Interviewer: The target is the Toprim domain of UPF0292 protein AF_0905 from Archaeoglobus fulgidus: GWVVVVEGKKDVRSLRAIGVSGEIVVFTGYASTADTLKDRKVIILTDSDAKGMEIEKGLVEALKTYGKIPDVEIKRKI

The starting antibody Fv, numbered sequentially along each chain, is: VH: EVQLVESGGGLVQPGGSLRLSCAASGFTVLRAGMHWVRQAPGKGLEWVASIEPIANFTSYADSVKGRFTISADTSKNTAYLQMNSLRAEDTAVYYCAREKEGYLDYWGQGTLVTVSS VL: DIQMTQSPSSLSASVGDRVTITCRASQSDNDFLAWYQQKPGKAPKLLIYSVSTLQSGVPSRFSGSRSGTDFTLTISSLQPEDFATYYCQQYDFPIWTFGQGTKVEIK

This is the structural model for those sequences.
């Protein structure tokens, strides 16, 4: 299944409160997070502010080094 | 065994420039976060800058923005800190550190930068 | 911007004492806090990350905890090698912030 990446524990709690039951990973840095996710299907749900968009951009670049293309479009639809 | 060796410190006049190097072994800089942290004589630790080469990401403390540039040469497994427009308050021991999941798990020995007339 | 207020700035203690050091964050949504030990003339050494997880090789007399935005480092029975300066650090990407430090001295 898919793994969702968020910015912090508050985001984890928010997603759980609306019924998301899958695996959620908190961003800890580009290299560390990408390494954790290199064998997974990934959805990036960082905030839509400048920080969250920068994290999204950098994580997409880091995952490319493992041949992975994460889903970034679900965030834009919510 | 992870090792970080800083070099390039020395005496420099205000307004001058200096480039610090951090040679890493035991891990690949491309897939790590690298940081510079400084400590003025008798003072506490101050974070200066970070780089994550895999994401082309850099970040800087407000006190050094526009004057310092962190970079990495992944083919040499080395991080750098280019310091321009140096001021007396930049006088410090500069440590290189490796980031793991946000925290700094390995540190070098430090290199002393003295900015003095 | 996260501000870290570390207290006390210094303390005197005897071998065997229980020592507590506190860092207060101006805001904290996460467990991204580490503690470092630094002896004179040496680089800092990581003790604890993620509030309470001991780094490999760190003695079990060190522990970390939190209550709200107050983070605590505890040394349960101070040893001679524990006289040093201790720093907390929030590592809330993309900014890393150190507390001011706490010097633990022999009484």
């Amino acid at each position: 299944g898919w793994v969702v990446v968020v910015e912090g524990k508050k985001d984890v709690r928010s997603l759980r409160a609306i019924g998301v039951s899958g695996e959620i990973v908190v961003f800890t840095g580009y290299a560390s997070t990408a390494d954790t996710l290199k064998d997974r299907k990934v959805i990036i749900l960082t905030d839509s502010d400048a920080k969250g968009m920068e994290i999204e951009k950098g994580l997409v670049e880091a995952l490319k080094t493992y041949g992975k293309i994460p889903d970034v479009e679900i965030k834009r639809k919510i | 065994e992870v090792q970080l060796v800083e070099s390039g410190g020395g005496l420099v006049q205000p307004g001058g420039s200096l480039r610090l190097s951090c040679a890493a072994s035991g891990f690949t800089v491309l897939r790590a976060g690298m940081h510079w942290v400084r400590q003025a004589p008798g003072k506490g630790l101050e974070w200066v800058a970070s780089i994550e080469p895999i994401a082309n990401f850099t970040s800087y403390a407000d006190s050094v923005k526009g004057r310092f540039t962190i970079s990495a040469d992944t083919s040499k497994n080395t991080a750098y800190l280019q310091m321009n427009s140096l001021r007396a308050e930049d006088t410090a021991v500069y440590y290189c550190a490796r980031e793991k999941e946000g925290y700094l798990d390995y540190w070098g020995q430090g290199t002393l930068v003295t900015v003095s007339s | 911007d996260i501000q870290m207020t570390q207290s006390p700035s210094s303390l005197s203690a005897s071998v065997g004492d229980r020592v507590t050091i506190t860092c207060r964050a101006s805001q904290s949504d996460n467990d991204f806090l580490a503690w470092y030990q630094q002896k004179p003339g040496k680089a800092p050494k990581l003790l604890i990350y993620s509030v309470s997880t001991l780094q490999s090789g760190v003695p079990s007399r060190f522990s970390g905890s939190r209550s709200g935005t107050d983070f605590t480092l505890t040394i349960s029975s101070l040893q001679p090698e524990d006289f040093a300066t201790y720093y907390c650090q929030q590592y809330d990407f993309p900014i890393w912030t150190f507390g001011q430090g706490t010097k633990v001295e022999i009484k």

Designer: All structures and binding outcomes here are computed, not measured.

Interviewer: What does the heavy-chain swap H:Glu52→Pro do?

Designer: This variant is predicted to bind far more weakly. The glutamate rests against the target's Gly29 and Tyr30 and hydrogen-bonds to the backbone of Tyr30 and Ala31. Proline's side chain cannot make those bonds, which may explain why no reliable complex emerges.

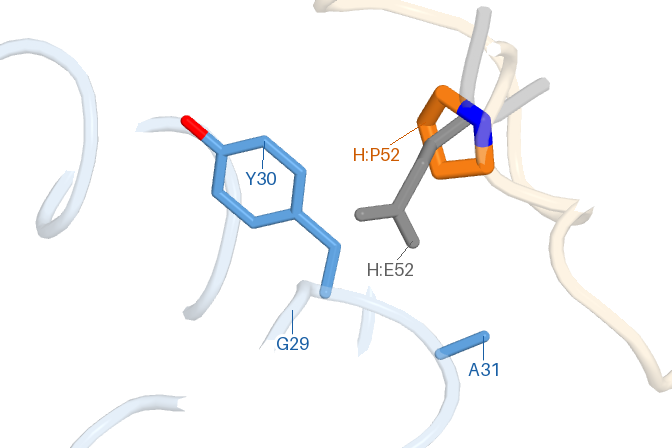
H:Glu52→Pro, with the old side chain gray, the new one orange, and target Gly29, Tyr30 and Ala31 blue. These views use one predicted model apiece and draw its polar contacts as dashes; the text counts only contacts that most of the models share.

Interviewer: And H:Glu101→Ile?

Designer: Predicted binding is about the same, so the parent sequence stays. Isoleucine keeps the contact with target Ser32 and adds Thr28. L:Tyr91 also engages Thr28, while L:Phe32 loses target Val26.

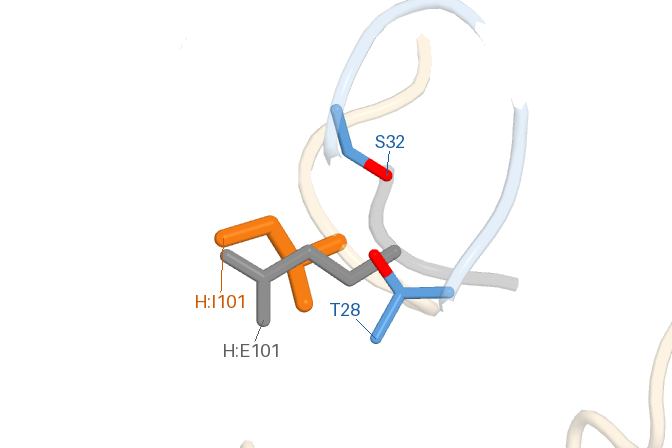
H:Glu101→Ile beside target Thr28 and Ser32.

Interviewer: What about H:Glu52→Tyr, H:Gly102→Asp and L:Phe32→Tyr together?

Designer: Much weaker binding is predicted, with no trustworthy placement. In the parent sequence, H:Gly102 bonds backbone to backbone with target Thr28, and L:Phe32 lies against target Val26 and Thr28. Losing the H:Glu52 hydrogen bonds is again a plausible cause, but any of the swaps could contribute.

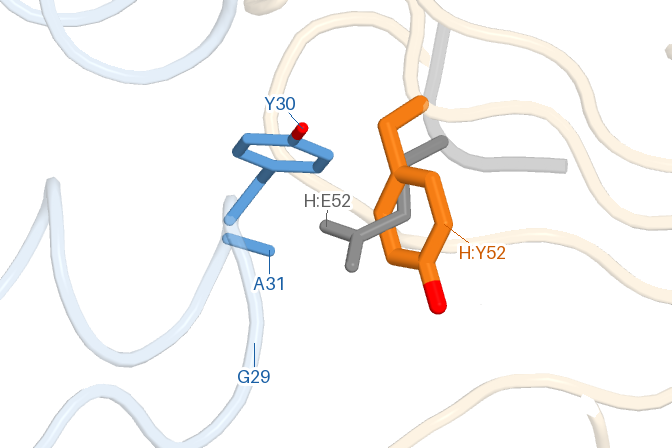
H:Glu52→Tyr with target Gly29, Tyr30 and Ala31.

Interviewer: How do H:Glu99→Asp, H:Glu101→Gln and L:Phe93→Tyr fare?

Designer: This variant is predicted to bind more tightly and becomes the parent sequence. L:Tyr93 keeps the ring's contacts with target Phe27, Tyr30 and Ile55, trades a backbone hydrogen bond with Lys51 for packing, and gains hydrogen bonds to Tyr30 and Glu54. H:Asp99 has no lasting contact where glutamate grazed the target, and H:Gln101 shifts from target Ser32 to Thr28. The new hydroxyl seems suited to this partly polar patch, though its effect is not isolated.

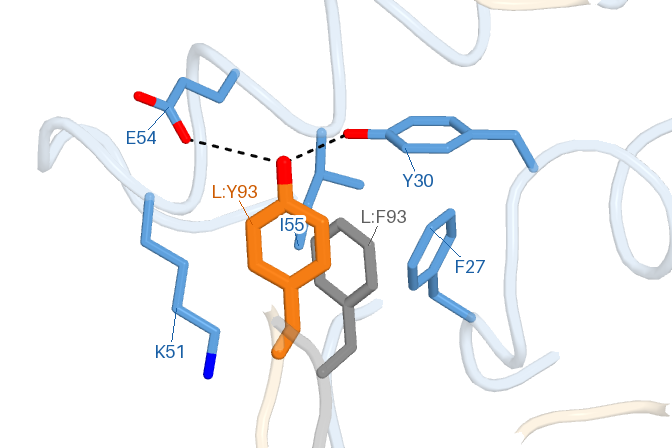
L:Phe93→Tyr among target Phe27, Tyr30, Lys51, Glu54 and Ile55.

Interviewer: What happens with H:Ile54→Val and H:Ala55→Leu?

Designer: Predicted binding falls sharply. H:Ile54 fits against target Tyr30, Ala31, Ala62 and Thr65, and H:Ala55 against Tyr30 and Gly58, all in helices. Leucine may be too large for that close approach, but there is no dependable structure to confirm it.

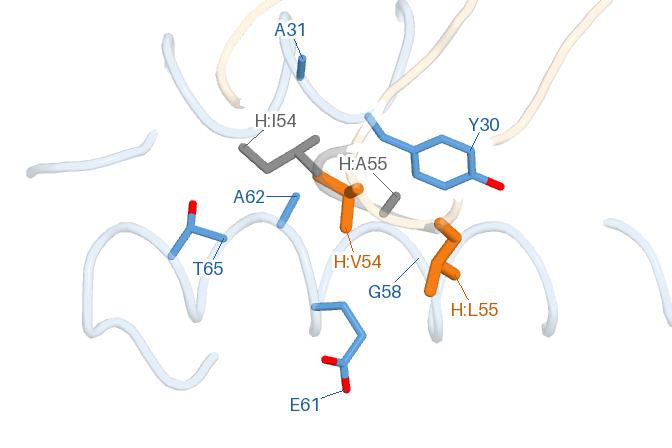
H:Ile54→Val and H:Ala55→Leu facing target Tyr30, Ala31, Gly58, Ala62 and Thr65.

Interviewer: Suppose H:Ile54→Val comes with L:Tyr91→Leu instead?

Designer: The variant is predicted to bind more weakly. Valine, one carbon smaller, keeps target Ala31 and Ala62 but loses Tyr30 and Thr65. Either residue at L:91 only brushes the target, and L:Tyr93 loses its hydrogen bond to target Tyr30. The milder decline suggests that H:Leu55 adds to the previous variant's trouble.

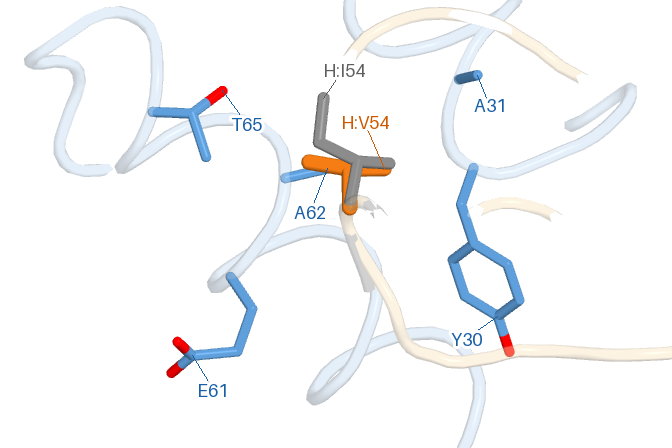
H:Ile54→Val near target Tyr30, Ala31, Ala62 and Thr65.

Interviewer: And L:Asp31→Val with L:Tyr93→Leu?

Designer: Binding is expected to be far weaker. Valine gives up the salt bridge to target Lys9. Leucine still touches target Phe27, Tyr30 and Ile55 and makes a backbone hydrogen bond with Lys51, but loses the bonds to Tyr30 and Glu54. Hydrophobic contact apparently cannot make up for these combined polar losses.

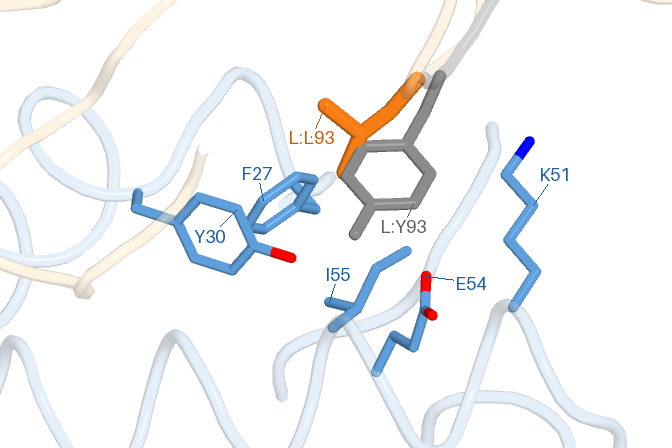
L:Tyr93→Leu among target Phe27, Tyr30, Lys51, Glu54 and Ile55.

Interviewer: What does H:Ile54→Tyr do alone?

Designer: It is predicted to bind far more weakly, with no convincing arrangement. The space isoleucine fills between target Tyr30, Ala31, Ala62 and Thr65 probably cannot accommodate an aromatic ring.

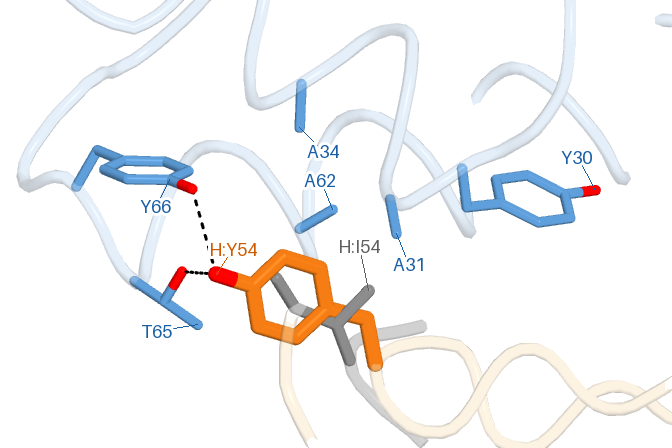
H:Ile54→Tyr with target Tyr30, Ala31, Ala34, Ala62, Thr65 and Tyr66.

Interviewer: How about H:Ile54→Val, H:Ala55→Leu and L:Tyr93→Asp?

Designer: The prediction is much weaker binding and an uncertain complex. The heavy-chain pair already fares badly, so aspartate's share is unclear. It does replace the ring lying against target Phe27, Tyr30 and Ile55 with a negative charge that could sit near Glu54.

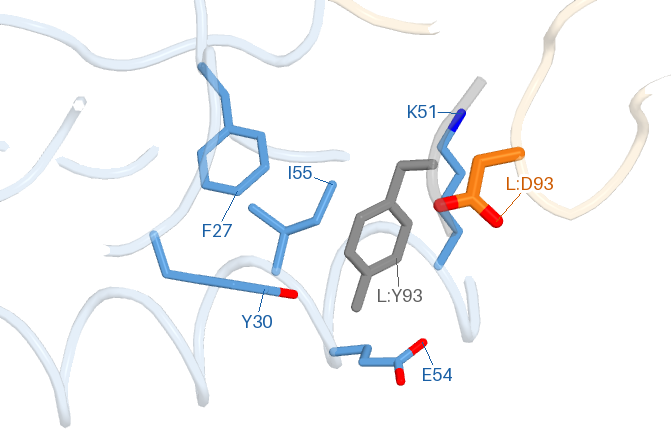
L:Tyr93→Asp beside target Phe27, Tyr30, Lys51, Glu54 and Ile55.

Interviewer: What comes of H:Ala55→Tyr with L:Asp92→Arg?

Designer: Modelled binding weakens greatly, and the new contacts cannot be trusted. Tyrosine may crowd target Tyr30 and Gly58, where alanine fits. Arginine reverses the charge of a residue that forms a salt bridge with target Lys51, so repulsion is also plausible.

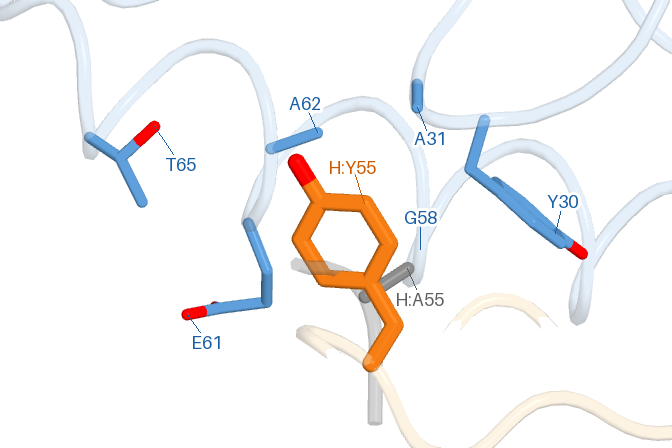
H:Ala55→Tyr facing target Tyr30, Gly58, Glu61 and Ala62.

Interviewer: And H:Leu30→Lys with H:Gln101→Gly?

Designer: Tighter binding is predicted, and both swaps join the parent sequence. Neither residue at H:30 holds a target contact. Glycine only skims target Thr28 and Ser32, whereas glutamine rests on Thr28, and H:Arg31 loses hydrogen bonds to target Thr65 and Tyr66. The contacts do not explain this gain.

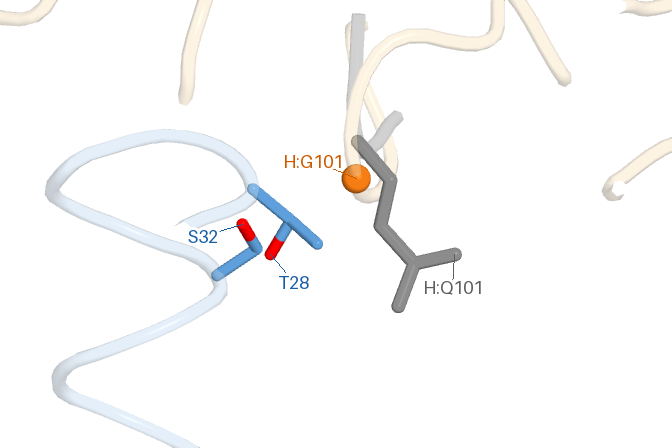
H:Gln101→Gly near target Thr28 and Ser32.

Interviewer: What about H:Gly102→Pro?

Designer: This variant is predicted to bind more tightly and is carried forward. Glycine by now hardly reaches target Thr28, while proline's ring settles against it. H:Arg31 gains hydrogen bonds to target Thr65, and L:Asn30 gains one to the backbone of target Lys9. Proline may both fill a gap and stiffen the CDR-H3 loop in a useful shape.

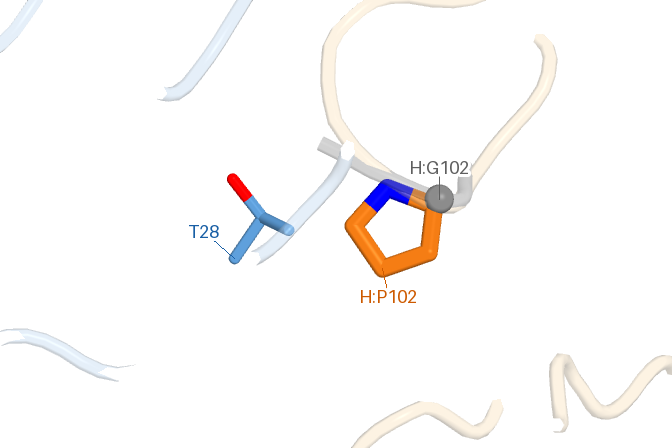
H:Gly102→Pro beside target Thr28.

Interviewer: How do H:Ile54→Arg, L:Asn30→Gly and L:Tyr93→Leu turn out?

Designer: Predicted binding is far weaker, with no credible docking. Arginine brings a long, charged side chain to isoleucine's largely nonpolar site. The other swaps remove side chains from residues that hydrogen-bond to target Lys9, Tyr30 and Glu54. All three could matter.

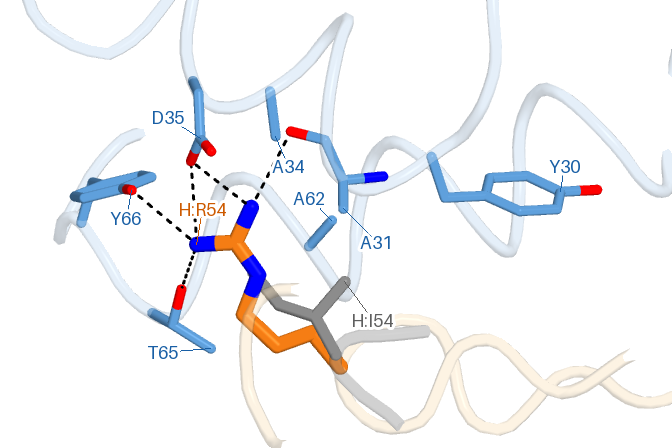
H:Ile54→Arg with target Tyr30, Ala31, Asp35, Ala62 and Thr65.

Interviewer: And H:Ile54→Thr, H:Gly101→Thr and L:Tyr93→Arg?

Designer: The variant is expected to bind much more weakly, and its placement is unresolved. H:Thr54 is smaller and more polar than isoleucine, H:Thr101 adds bulk near target Thr28, and L:Arg93 replaces an aromatic ring with a positive charge near target Lys51. Their effects cannot be separated.

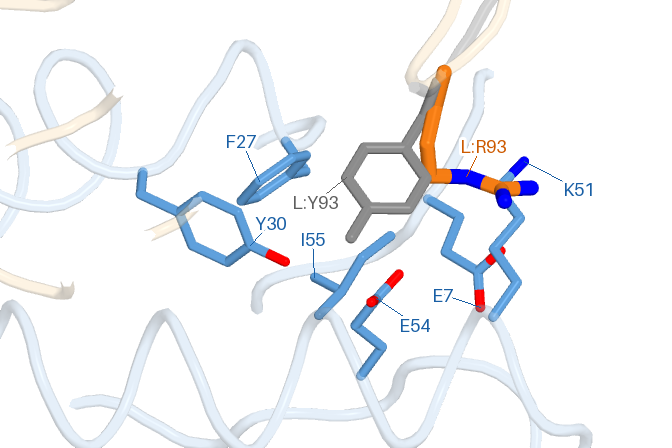
L:Tyr93→Arg, laid onto the parent sequence's pose, with target Glu7, Phe27, Tyr30, Lys51, Glu54 and Ile55.

Interviewer: What follows from H:Phe57→Val with L:Asp29→Trp?

Designer: Weaker binding is predicted. Valine still meets target Tyr30. Tryptophan keeps aspartate's packing against target Lys10 but loses the hydrogen bond to its backbone and the salt bridge with Arg13. That basic patch probably prefers an acid, although the smaller side chain at H:57 may also cost something.

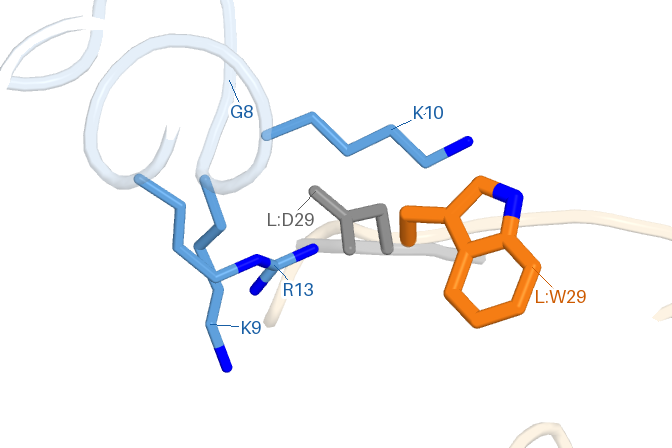
L:Asp29→Trp near target Gly8, Lys9, Lys10 and Arg13.

Interviewer: And H:Asn56→Asp?

Designer: Predicted binding is essentially unchanged, so the parent sequence stands. Asparagine only grazes target Glu61, and aspartate makes no persistent contact, suggesting a peripheral position. L:Tyr93 loses its packing against target Glu54 without evident cost.

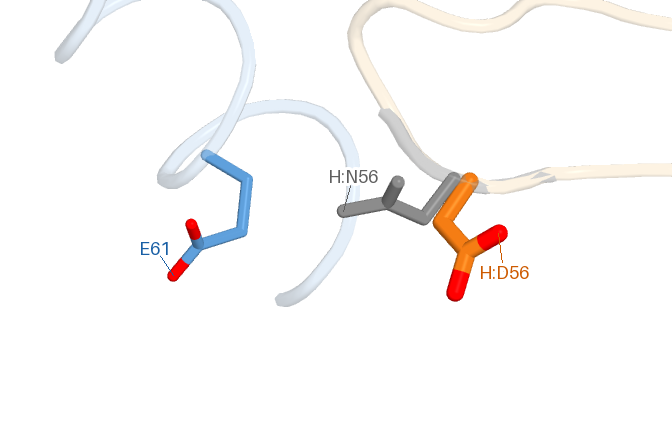
H:Asn56→Asp beside target Glu61.

Interviewer: Which design is best overall?

Designer: The one carrying H:Leu30→Lys, H:Glu99→Asp, H:Glu101→Gly, H:Gly102→Pro and L:Phe93→Tyr. It is predicted to bind far more tightly than the start, with a confidently modelled interface: VH: EVQLVESGGGLVQPGGSLRLSCAASGFTVKRAGMHWVRQAPGKGLEWVASIEPIANFTSYADSVKGRFTISADTSKNTAYLQMNSLRAEDTAVYYCARDKGPYLDYWGQGTLVTVSS VL: DIQMTQSPSSLSASVGDRVTITCRASQSDNDFLAWYQQKPGKAPKLLIYSVSTLQSGVPSRFSGSRSGTDFTLTISSLQPEDFATYYCQQYDYPIWTFGQGTKVEIK

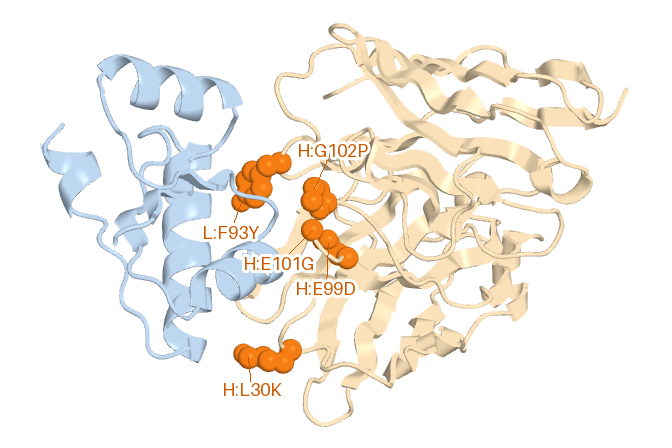
The whole final complex, with the target pale blue, the binder pale orange and side chains that differ from the start as orange spheres.

Interviewer: What does this target want from a binder?

Designer: The predictions favor surrounding target Tyr30. H:Glu52 bonds to the backbone there, H:Ile54 and H:Ala55 fit closely against the helices, H:Phe57 adds packing, and L:Tyr93 combines a ring with hydrogen bonds to Tyr30 and Glu54. Proline at H:102 suits target Thr28, while H:Arg31 reaches target Thr65 and Tyr66. Acids at L:29 and L:31 appear to complement target Arg13 and Lys9.

The predictions argue against replacing H:Glu52 or changing the size or polarity of H:Ile54. On the less direct evidence of combined swaps, they also discourage enlarging H:Ala55, giving up the ring and hydroxyl of L:Tyr93, or removing the light-chain acids that face the target's positive charges.